Mutating a nanobody against a DUF503 protein

The target is a DUF503 domain-containing protein from Proteinivoraceae, possibly just one domain of it.

Target sequence: MKILYIELTIHIFECDNLKRKRNIANSMAAKLKNKFNVSVAQKHDKLLNSFILGLAMVSTEYKLLIKHKEIILNFLEQLEYPIEIVEIHSEII

Starting nanobody, numbered sequentially along the chain: QVQLVESGGGLVQAGGSLRLSCAASESTFSTYNLGWFRQAPGPEREFVATIKSIRGRAYYRNSVKGRFTISRDNAKNTVYLQMNNMKPEDTAVYYCAAWRRPERDNARVKYYWGQGTQVTVSS

The predicted pose of the binder on its target:
């Protein structure tokens, strides 16, 4: 068994409200779980326009995990939010 | 390395229109997210508009929604900002930017910037 872990730092353009940040992050997490078989977690700090999104996916095949990493990243960039992925950490364990 | 050159700035009266252009020296231009930022006297550039490489979706600062339109022409390696119904508070140096998500783990996004073009809106 192999596990893909992806950790993303997400910035939101023009976000000055922690509640709006959390709403966007919650909506993104829900859309990820609806589209993919993933576990999703969020980490917030006091910054108004940034949060961390963690995702995990299990598979028997390494190559499928590599393909899904790219598909997930593209899916996130197609969402109708003013977000950008500013840092990516990933690992297959 | 992406080089960006803005043009089309100038003086306009309140209520008027300007169109900014930004030409890129990059053969993979279509893979970049593009945006316009502005800086009045002060330390910070503020977001104005972005247009994504994937699907070409645009997003705007709230104060310019309905007045400004960002667009891109990948064949000409050019991004535009159409500014209508301009207001004195739109006065700033406008900068073009290009970026894409990091391709390597533990790398941060890198922004490429133009030199800027002055836009002045007289009352």
């Amino acid at each position: 068994m192999k596990i893909l872990y992806i950790e993303l730092t997400i910035h939101i353009f023009e976000c000055d409200n922690l509640k709006r940040k959390r709403n966007i992050a919650n909506s993104m997490a829900a859309k990820l779980k609806n589209k993919f078989n993933v576990s999703v977690a969020q980490k917030h700090d006091k910054l108004l326009n940034s949060f961390i999104l963690g995702l995990a996916m299990v598979s028997t095949e390494y190559k499928l995990l590599i393909k899904h990493k790219e598909i997930i990243l593209n899916f996130l960039e197609q969402l109708e939010y003013p977000i950008e992925i500013v840092e990516i950490h990933s690992e297959i364990i | 390395q992406v080089q960006l050159v803005e043009s089309g700035g100038g003086l306009v009266q309140a209520g008027g229109s300007l169109r900014l252009s930004c030409a890129a020296s990059e053969s993979t231009f279509s893979t970049y997210n593009l945006g316009w930022f502005r800086q009045a006297p002060g330390p910070e550039r503020e977001f104005v508009a972005t247009i994504k490489s994937i699907r070409g979706r645009a997003y705007y600062r709230n104060s310019v929604k309905g007045r400004f339109t960002i667009s891109r022409d990948n064949a000409k390696n050019t991004v535009y900002l159409q500014m209508n119904n301009m207001k004195p508070e739109d006065t700033a140096v406008y900068y073009c930017a290009a970026w894409r998500r990091p391709e390597r783990d533990n790398a941060r996004v890198k922004y490429y910037w133009g030199q800027g073009t002055q836009v002045t809106v007289s009352s």

All structures and binding outcomes here come from computation, not experiment.

Problem. The reference, the best binder so far, is initially the starting nanobody. Its Thr50 in CDR2 rests against target Phe13, while Arg104 in CDR3 has no lasting contact. What happens to predicted binding with Thr50Asn and Arg104Tyr?

Solution. Very little, so the reference stays. Asn50 still meets target Phe13 and Tyr104 only grazes target Ile88, leaving the interface much as it was.

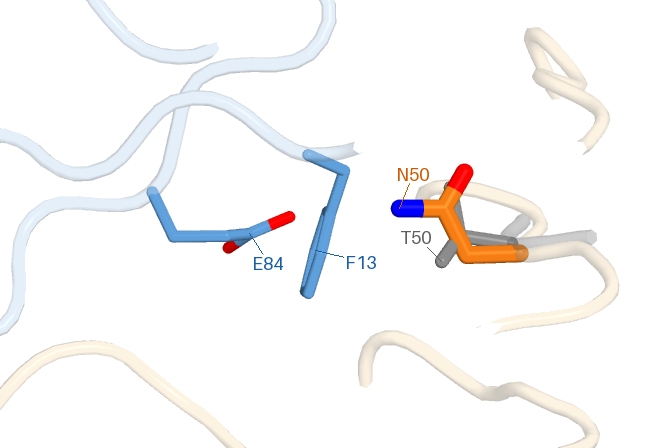
Thr50Asn near target Phe13 and Glu84, with the old side chain gray, the new one orange and target residues blue. In every panel, a dashed line is a polar contact in that particular model; only those that persist from model to model count as bonds in the text.

Problem. In CDR3, Arg101 forms salt bridges with target Glu70 and Glu77, hydrogen-bonds to target Asn74 and packs against target Leu73 and Ile85. Binder Asn106 pairs backbones with target Ile88 and hydrogen-bonds to target His89. Does the Arg101Ala, Asn106Tyr variant enhance predicted binding?

Solution. No, it reduces it and is dropped. Tyr106 preserves the hydrogen bonds, but Ala101 touches only target Glu77. Losing arginine's reach and charge beside an acidic helix is the likelier cause.

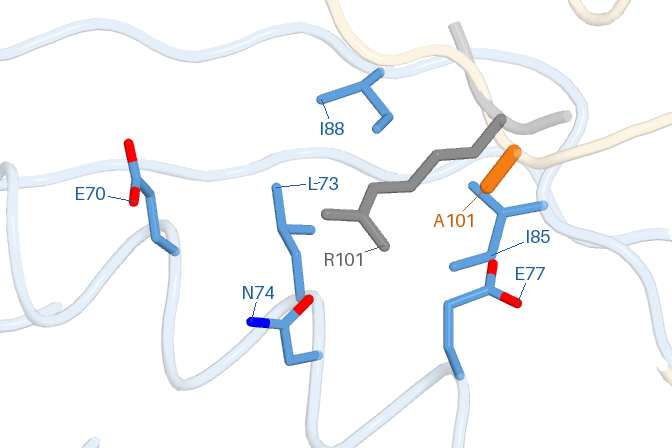
Arg101Ala with target Glu70, Leu73, Asn74 and Glu77.

Problem. Arg57 in CDR2 forms a salt bridge with target Glu80, and Tyr111 in CDR3 hydrogen-bonds to target Glu84. True or false: with Arg57Ile and Tyr111Thr, predicted binding falls below the reference.

Solution. False; it is about level, and the reference stands. Ile57 leans on target Gln78 and Thr111 has no steady partner. The lost contacts may be dispensable, or offset by a new hydrogen bond from binder Tyr59 to the backbone of target Glu80.

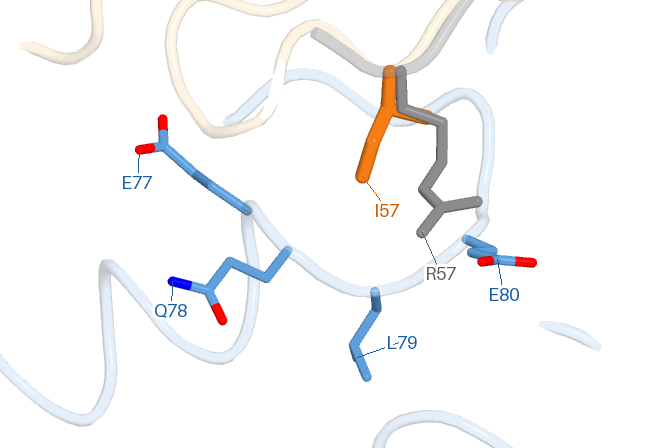
Arg57Ile with target Gln78, Leu79 and Glu80.

Problem. Tyr59 in CDR2 lies against target Pro82, and Pro102 in CDR3 against target Val86 and Ile88. How does predicted binding respond to Tyr59Lys with Pro102Lys?

Solution. It gets much weaker, and the variant is discarded. No reliable bound structure emerges. Flexible, charged lysines plausibly suit these nonpolar contacts poorly, though either mutation could be responsible.

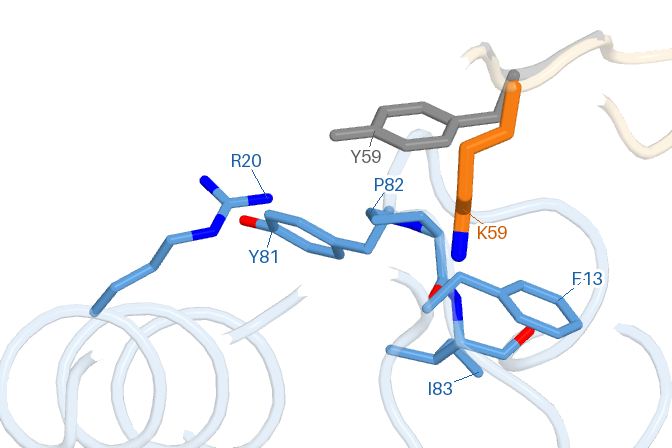
Tyr59Lys, laid onto the reference's pose, near target Phe13, Arg20 and Pro82.

Problem. Binder Arg57 and Tyr111 still engage target Glu80 and Glu84, respectively. Is the Arg57Trp, Tyr111Arg variant expected to enhance binding?

Solution. Yes, and it becomes the reference. Trp57 spreads across the target loop of Glu80, Tyr81 and Pro82, while Arg111 forms a salt bridge with target Glu84. Binder Lys52 shifts from the backbone of target Ile83 to that of Glu77, Leu79 and Tyr81. Broader packing and charge pairing could both contribute.

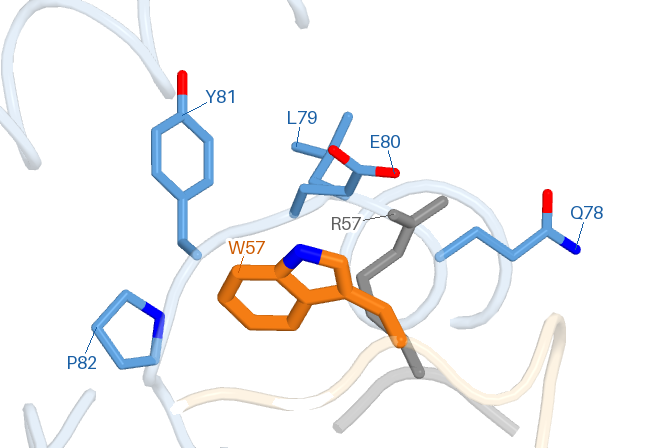
Arg57Trp with target Glu80, Tyr81 and Pro82.

Problem. In CDR2, Lys52 now hydrogen-bonds to the backbone of the target loop that Trp57 covers. True or false: Lys52Arg with Trp57Ile is predicted to bind less well than the reference.

Solution. True, so neither is kept. Arg52 retains those hydrogen bonds and also reaches target Ile83, but Ile57 contacts only target Gln78. The lost aromatic cover probably matters more.

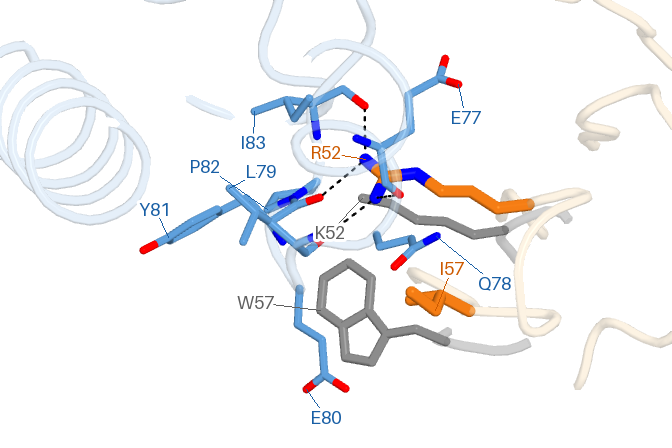
Lys52Arg and Trp57Ile along the target stretch from Glu77 to Ile83.

Problem. Ala107 in CDR3 only skims target Val86, Glu87 and Ile88, while binder Arg111 pairs with target Glu84. What do Ala107Phe and Arg111Ile do to predicted binding?

Solution. They weaken it, and the reference holds. Phe107 gains no real contact, Ile111 has no steady partner, and binder Lys52 leaves the loop backbone for target Ile83 and Glu84. A nonpolar residue may be a poor neighbor for that glutamate.

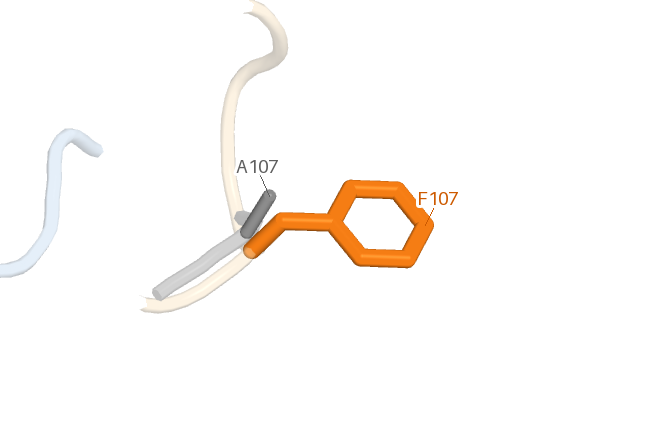
Ala107Phe, with no target residue near enough to draw.

Problem. Binder Tyr59 touches target Pro82 and now hydrogen-bonds to target Arg20, while binder Arg101 bridges target Glu70 and Glu77. Does Tyr59Leu with Arg101Ile enhance modelled binding?

Solution. No, it reduces it sharply and is set aside. Leu59 packs against target Phe13 and Pro82, and Ile101 against target Leu73, Glu77 and Ile88. Neither side chain can hydrogen-bond, and binder Lys52 also loses its hold on the loop. Packing alone apparently cannot compensate.

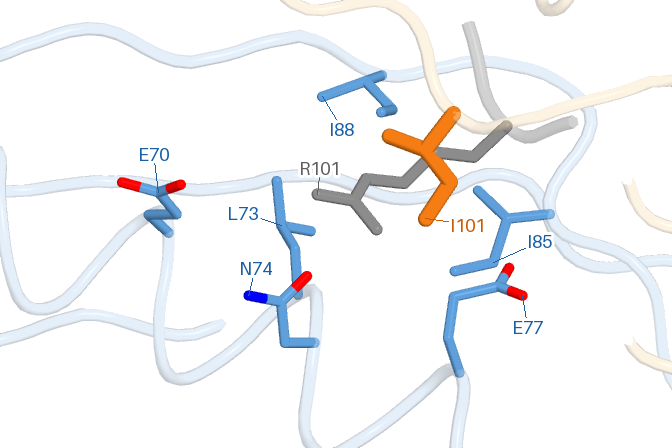
Arg101Ile with target Glu70, Leu73, Glu77 and Ile88.

Problem. Binder Arg101 pairs with target Glu70 and Glu77, and binder Arg111 with target Glu84. True or false: Arg101Tyr with Arg111Trp lowers predicted binding.

Solution. True, by a wide margin, so both arginines stay. The variant cannot be placed on the target with confidence. Removing positive charges from opposite an acidic surface is a plausible cause, as is the bulk of the rings.

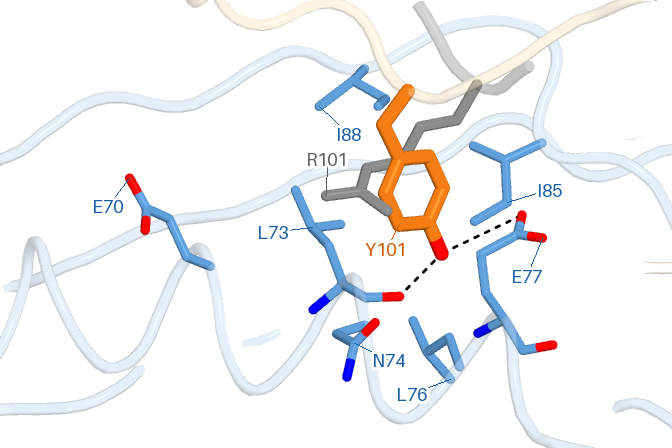
Arg101Tyr near target Glu70, Leu73, Asn74 and Glu77.

Problem. Binder Trp57 covers target Glu80 through Pro82, and binder Pro102 sits against target Ile85, Val86 and Ile88. What happens to computed binding if we choose Trp57Tyr and Pro102Met?

Solution. It gets far weaker, and both are rejected. Tyr57 hydrogen-bonds to target Glu80 but misses the rest of the loop, and Met102 finds no stable contact. Proline's rigid ring may hold CDR3 against the target strand, though its effect is not isolated.

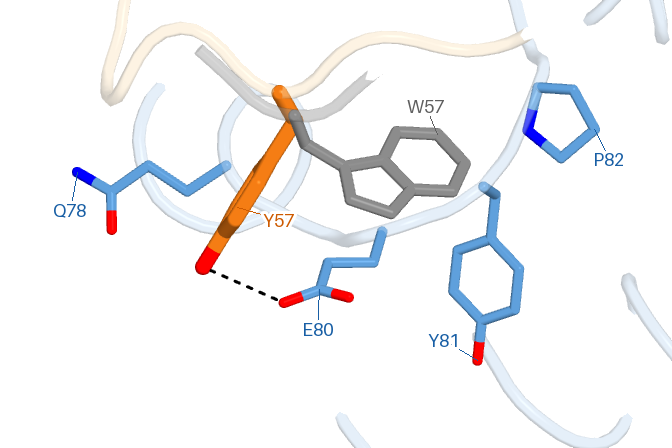
Trp57Tyr with target Glu80, Tyr81 and Pro82.

Problem. Binder Ala107 lies just off the target's Val86 to Ile88 strand, and binder Arg111 pairs with target Glu84. Does the Ala107Phe, Arg111Asn variant enhance predicted binding?

Solution. No, it is essentially unaltered, as is the reference. Phe107 again hardly engages, and Asn111 only brushes target Glu84. This differs from the earlier Phe107 variant only at 111, so asparagine fares better there than isoleucine. Polarity may matter more than the salt bridge itself.

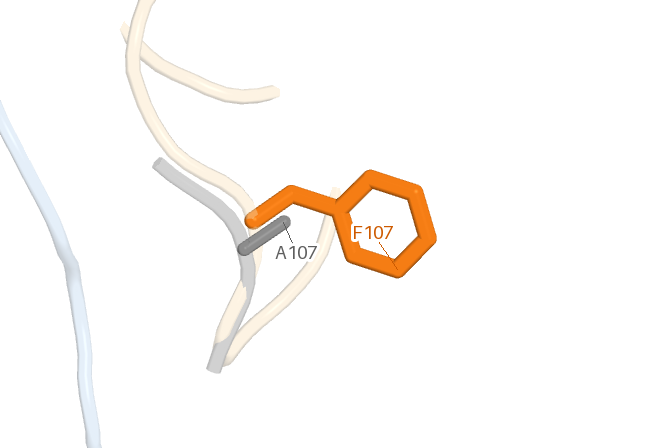
Ala107Phe, with no target residue within drawing range.

Problem. Binder Trp57 lies over target Glu80, Tyr81 and Pro82, and binder Arg111 faces target Glu84. True or false: Trp57Pro with Arg111Tyr is expected to bind less well than the reference.

Solution. True, and it goes no further. Tyr111 hydrogen-bonds to target Glu84, but Pro57 scarcely reaches the loop, and binder Lys52 lets go of target Leu79 and Tyr81. Since even asparagine is tolerated at 111, losing the tryptophan is the likelier cause.

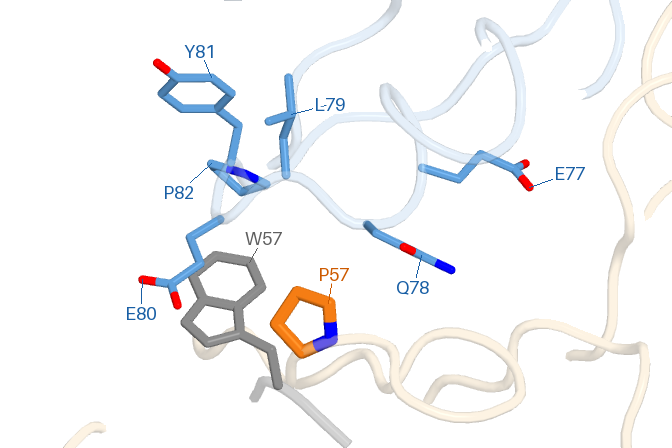
Trp57Pro beside the target stretch from Glu77 to Pro82.

Problem. Binder Arg101 engages the helix bearing target Glu70 and Glu77, while binder Asn106 hydrogen-bonds to target Ile88 and His89. Where does predicted binding go with Arg101Ser and Asn106Val?

Solution. Far down, so the reference remains. Ser101 manages only a hydrogen bond to target Glu77, and Val106 merely touches target His89. Serine is probably too short and lacks the needed charge, and the lost bonds at 106 may add to the cost.

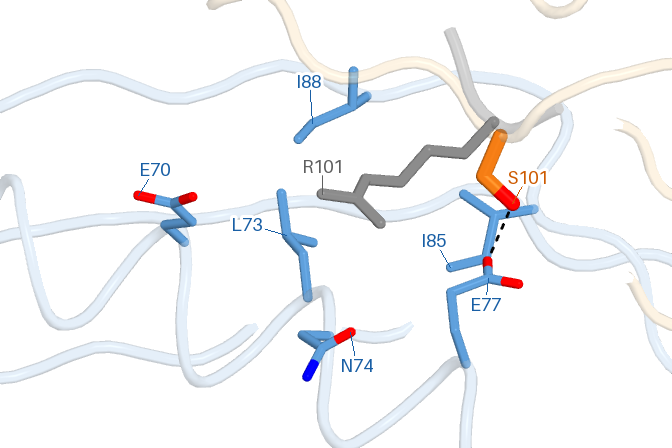
Arg101Ser with target Glu70, Leu73, Asn74 and Glu77.

Problem. Arg55 in CDR2 has no persistent contact, while Val109 in CDR3 packs against target Val86 and pairs with its backbone. Does Arg55Gly with Val109Leu enhance computed binding?

Solution. Yes, and this is the new reference. Leu109 keeps those contacts and extends to target Glu84. Gly55 touches nothing, but its flexibility may help CDR2 settle, as binder Ile54 now reaches target Asn74. The credit cannot be divided.

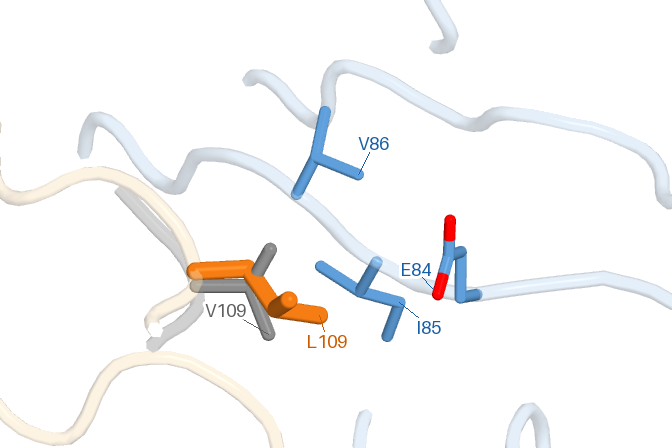
Val109Leu with target Glu84, Ile85 and Val86.

Problem. Binder Arg101 sits between target Glu70 and Glu77, and binder Leu109 against target Glu84 and Val86. True or false: Arg101Glu with Leu109Phe weakens predicted binding.

Solution. True, severely, and the variant is abandoned. It yields no trustworthy complex. Glu101 would presumably repel the target's glutamates, and Phe109 might crowd the strand.

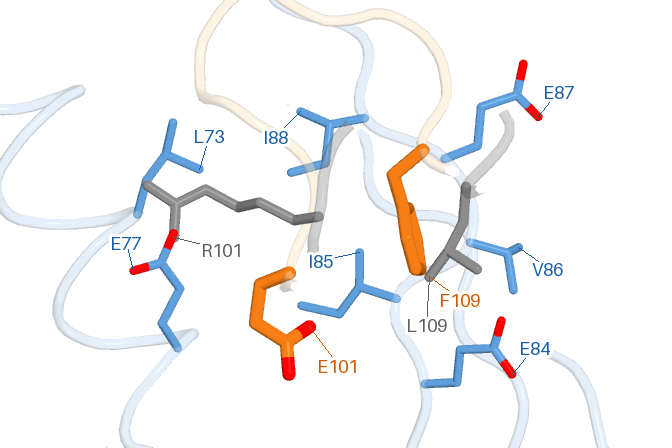
Arg101Glu and Leu109Phe near target Leu73, Glu77, Glu84 and Val86.

Problem. In CDR2, Thr50 touches target Phe13, and Ser53 has no regular partner. What happens to predicted binding with Thr50Leu and Ser53Trp?

Solution. It improves, and the variant takes over as reference. Leu50 offers target Phe13 a more hydrophobic neighbor. Trp53 packs against target Asn74 and Glu77 and hydrogen-bonds to the latter. This added contact with the helix is an appealing explanation, though leucine may also help.

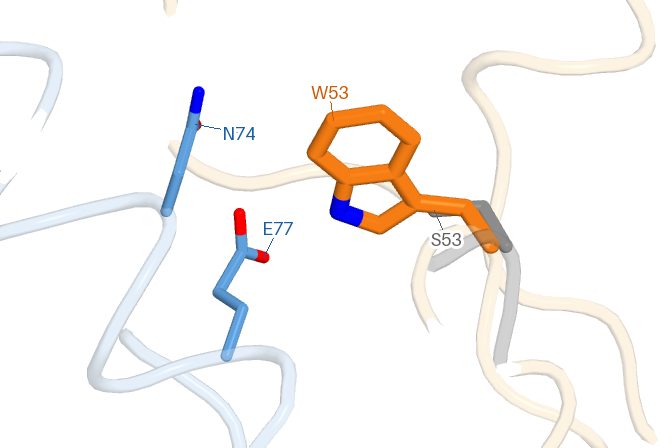
Ser53Trp with target Asn74 and Glu77.

Problem. Binder Asn106 hydrogen-bonds to target Ile88 and His89, and binder Leu109 packs against target Glu84 and Val86. Is Asn106Phe with Leu109Val predicted to enhance binding?

Solution. No, it is about the same, and the reference is retained. Phe106 touches target His89 without hydrogen-bonding to it, and Val109 no longer reaches target Glu84. Both keep their backbone pairing, which may count for more than their side chains.

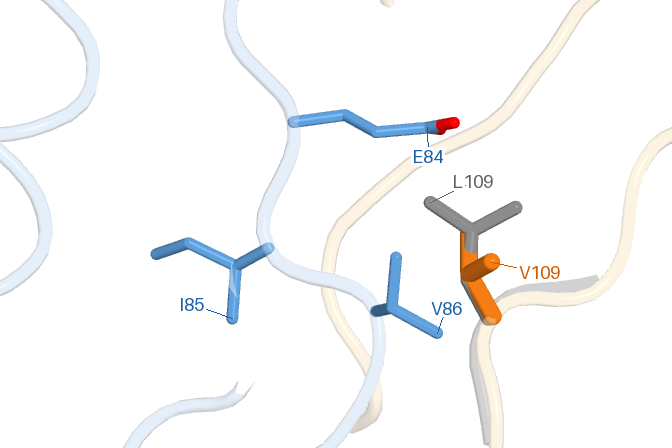
Leu109Val with target Glu84, Ile85 and Val86.

Problem. Binder Trp53 engages target Asn74 and Glu77, while Arg108 in CDR3 packs and forms a salt bridge with target Glu87. True or false: with Trp53Phe and Arg108Lys, predicted binding drops.

Solution. True, so neither is adopted. Phe53, lacking tryptophan's ring NH, shifts to target Gln78, and Lys108 keeps the salt bridge but loses the packing. Either loss could explain the decline.

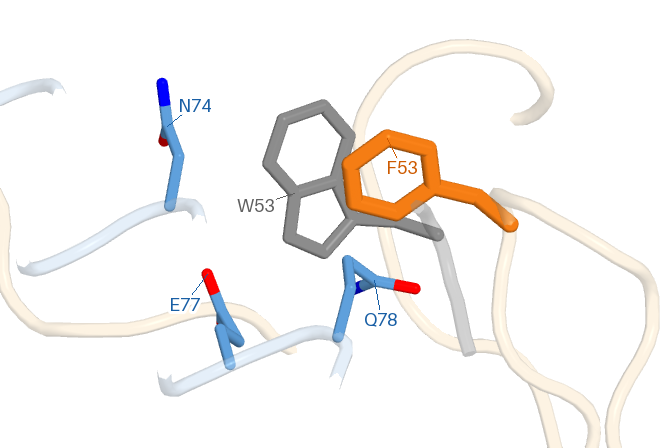
Trp53Phe with target Asn74, Glu77 and Gln78.

The best design carries Thr50Leu, Ser53Trp, Arg55Gly, Arg57Trp, Val109Leu and Tyr111Arg. It is predicted to bind far better than the starting nanobody, with a confidently modelled interface.

Final sequence: QVQLVESGGGLVQAGGSLRLSCAASESTFSTYNLGWFRQAPGPEREFVALIKWIGGWAYYRNSVKGRFTISRDNAKNTVYLQMNNMKPEDTAVYYCAAWRRPERDNARLKRYWGQGTQVTVSS

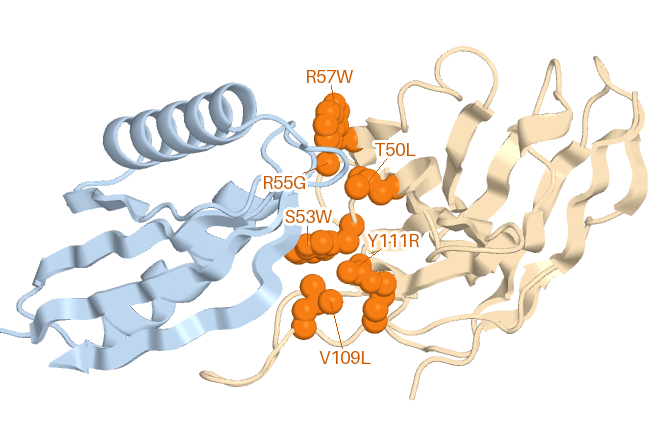
The final complex, with the target pale blue, the binder pale orange and the mutated side chains as orange spheres.

Because mutations come in pairs, the lessons for single positions are inferences. The predictions most consistently favor arginine at binder position 101, where it spans nonpolar surface and pairs with target Glu70 and Glu77. In CDR2 they favor tryptophan at 53 against the helix and at 57 over the Glu80 to Pro82 loop, with Lys52 bonding to target backbone and Tyr59 beside target Pro82. Binder Leu50 joins Phe37, Phe47 and Trp99 around target Phe13.

Along the target strand, the predictions favor Pro102, backbone pairing at binder positions 106 and 109, arginine at 108 for target Glu87, and a polar or positive residue at 111 near target Glu84. They argue against replacing Arg101 with anything small, nonpolar, aromatic or acidic, shrinking either CDR2 tryptophan, or giving up Tyr59 or Pro102. Aromatic rings at binder positions 104 and 107 hardly reach the target and bring no evident gain.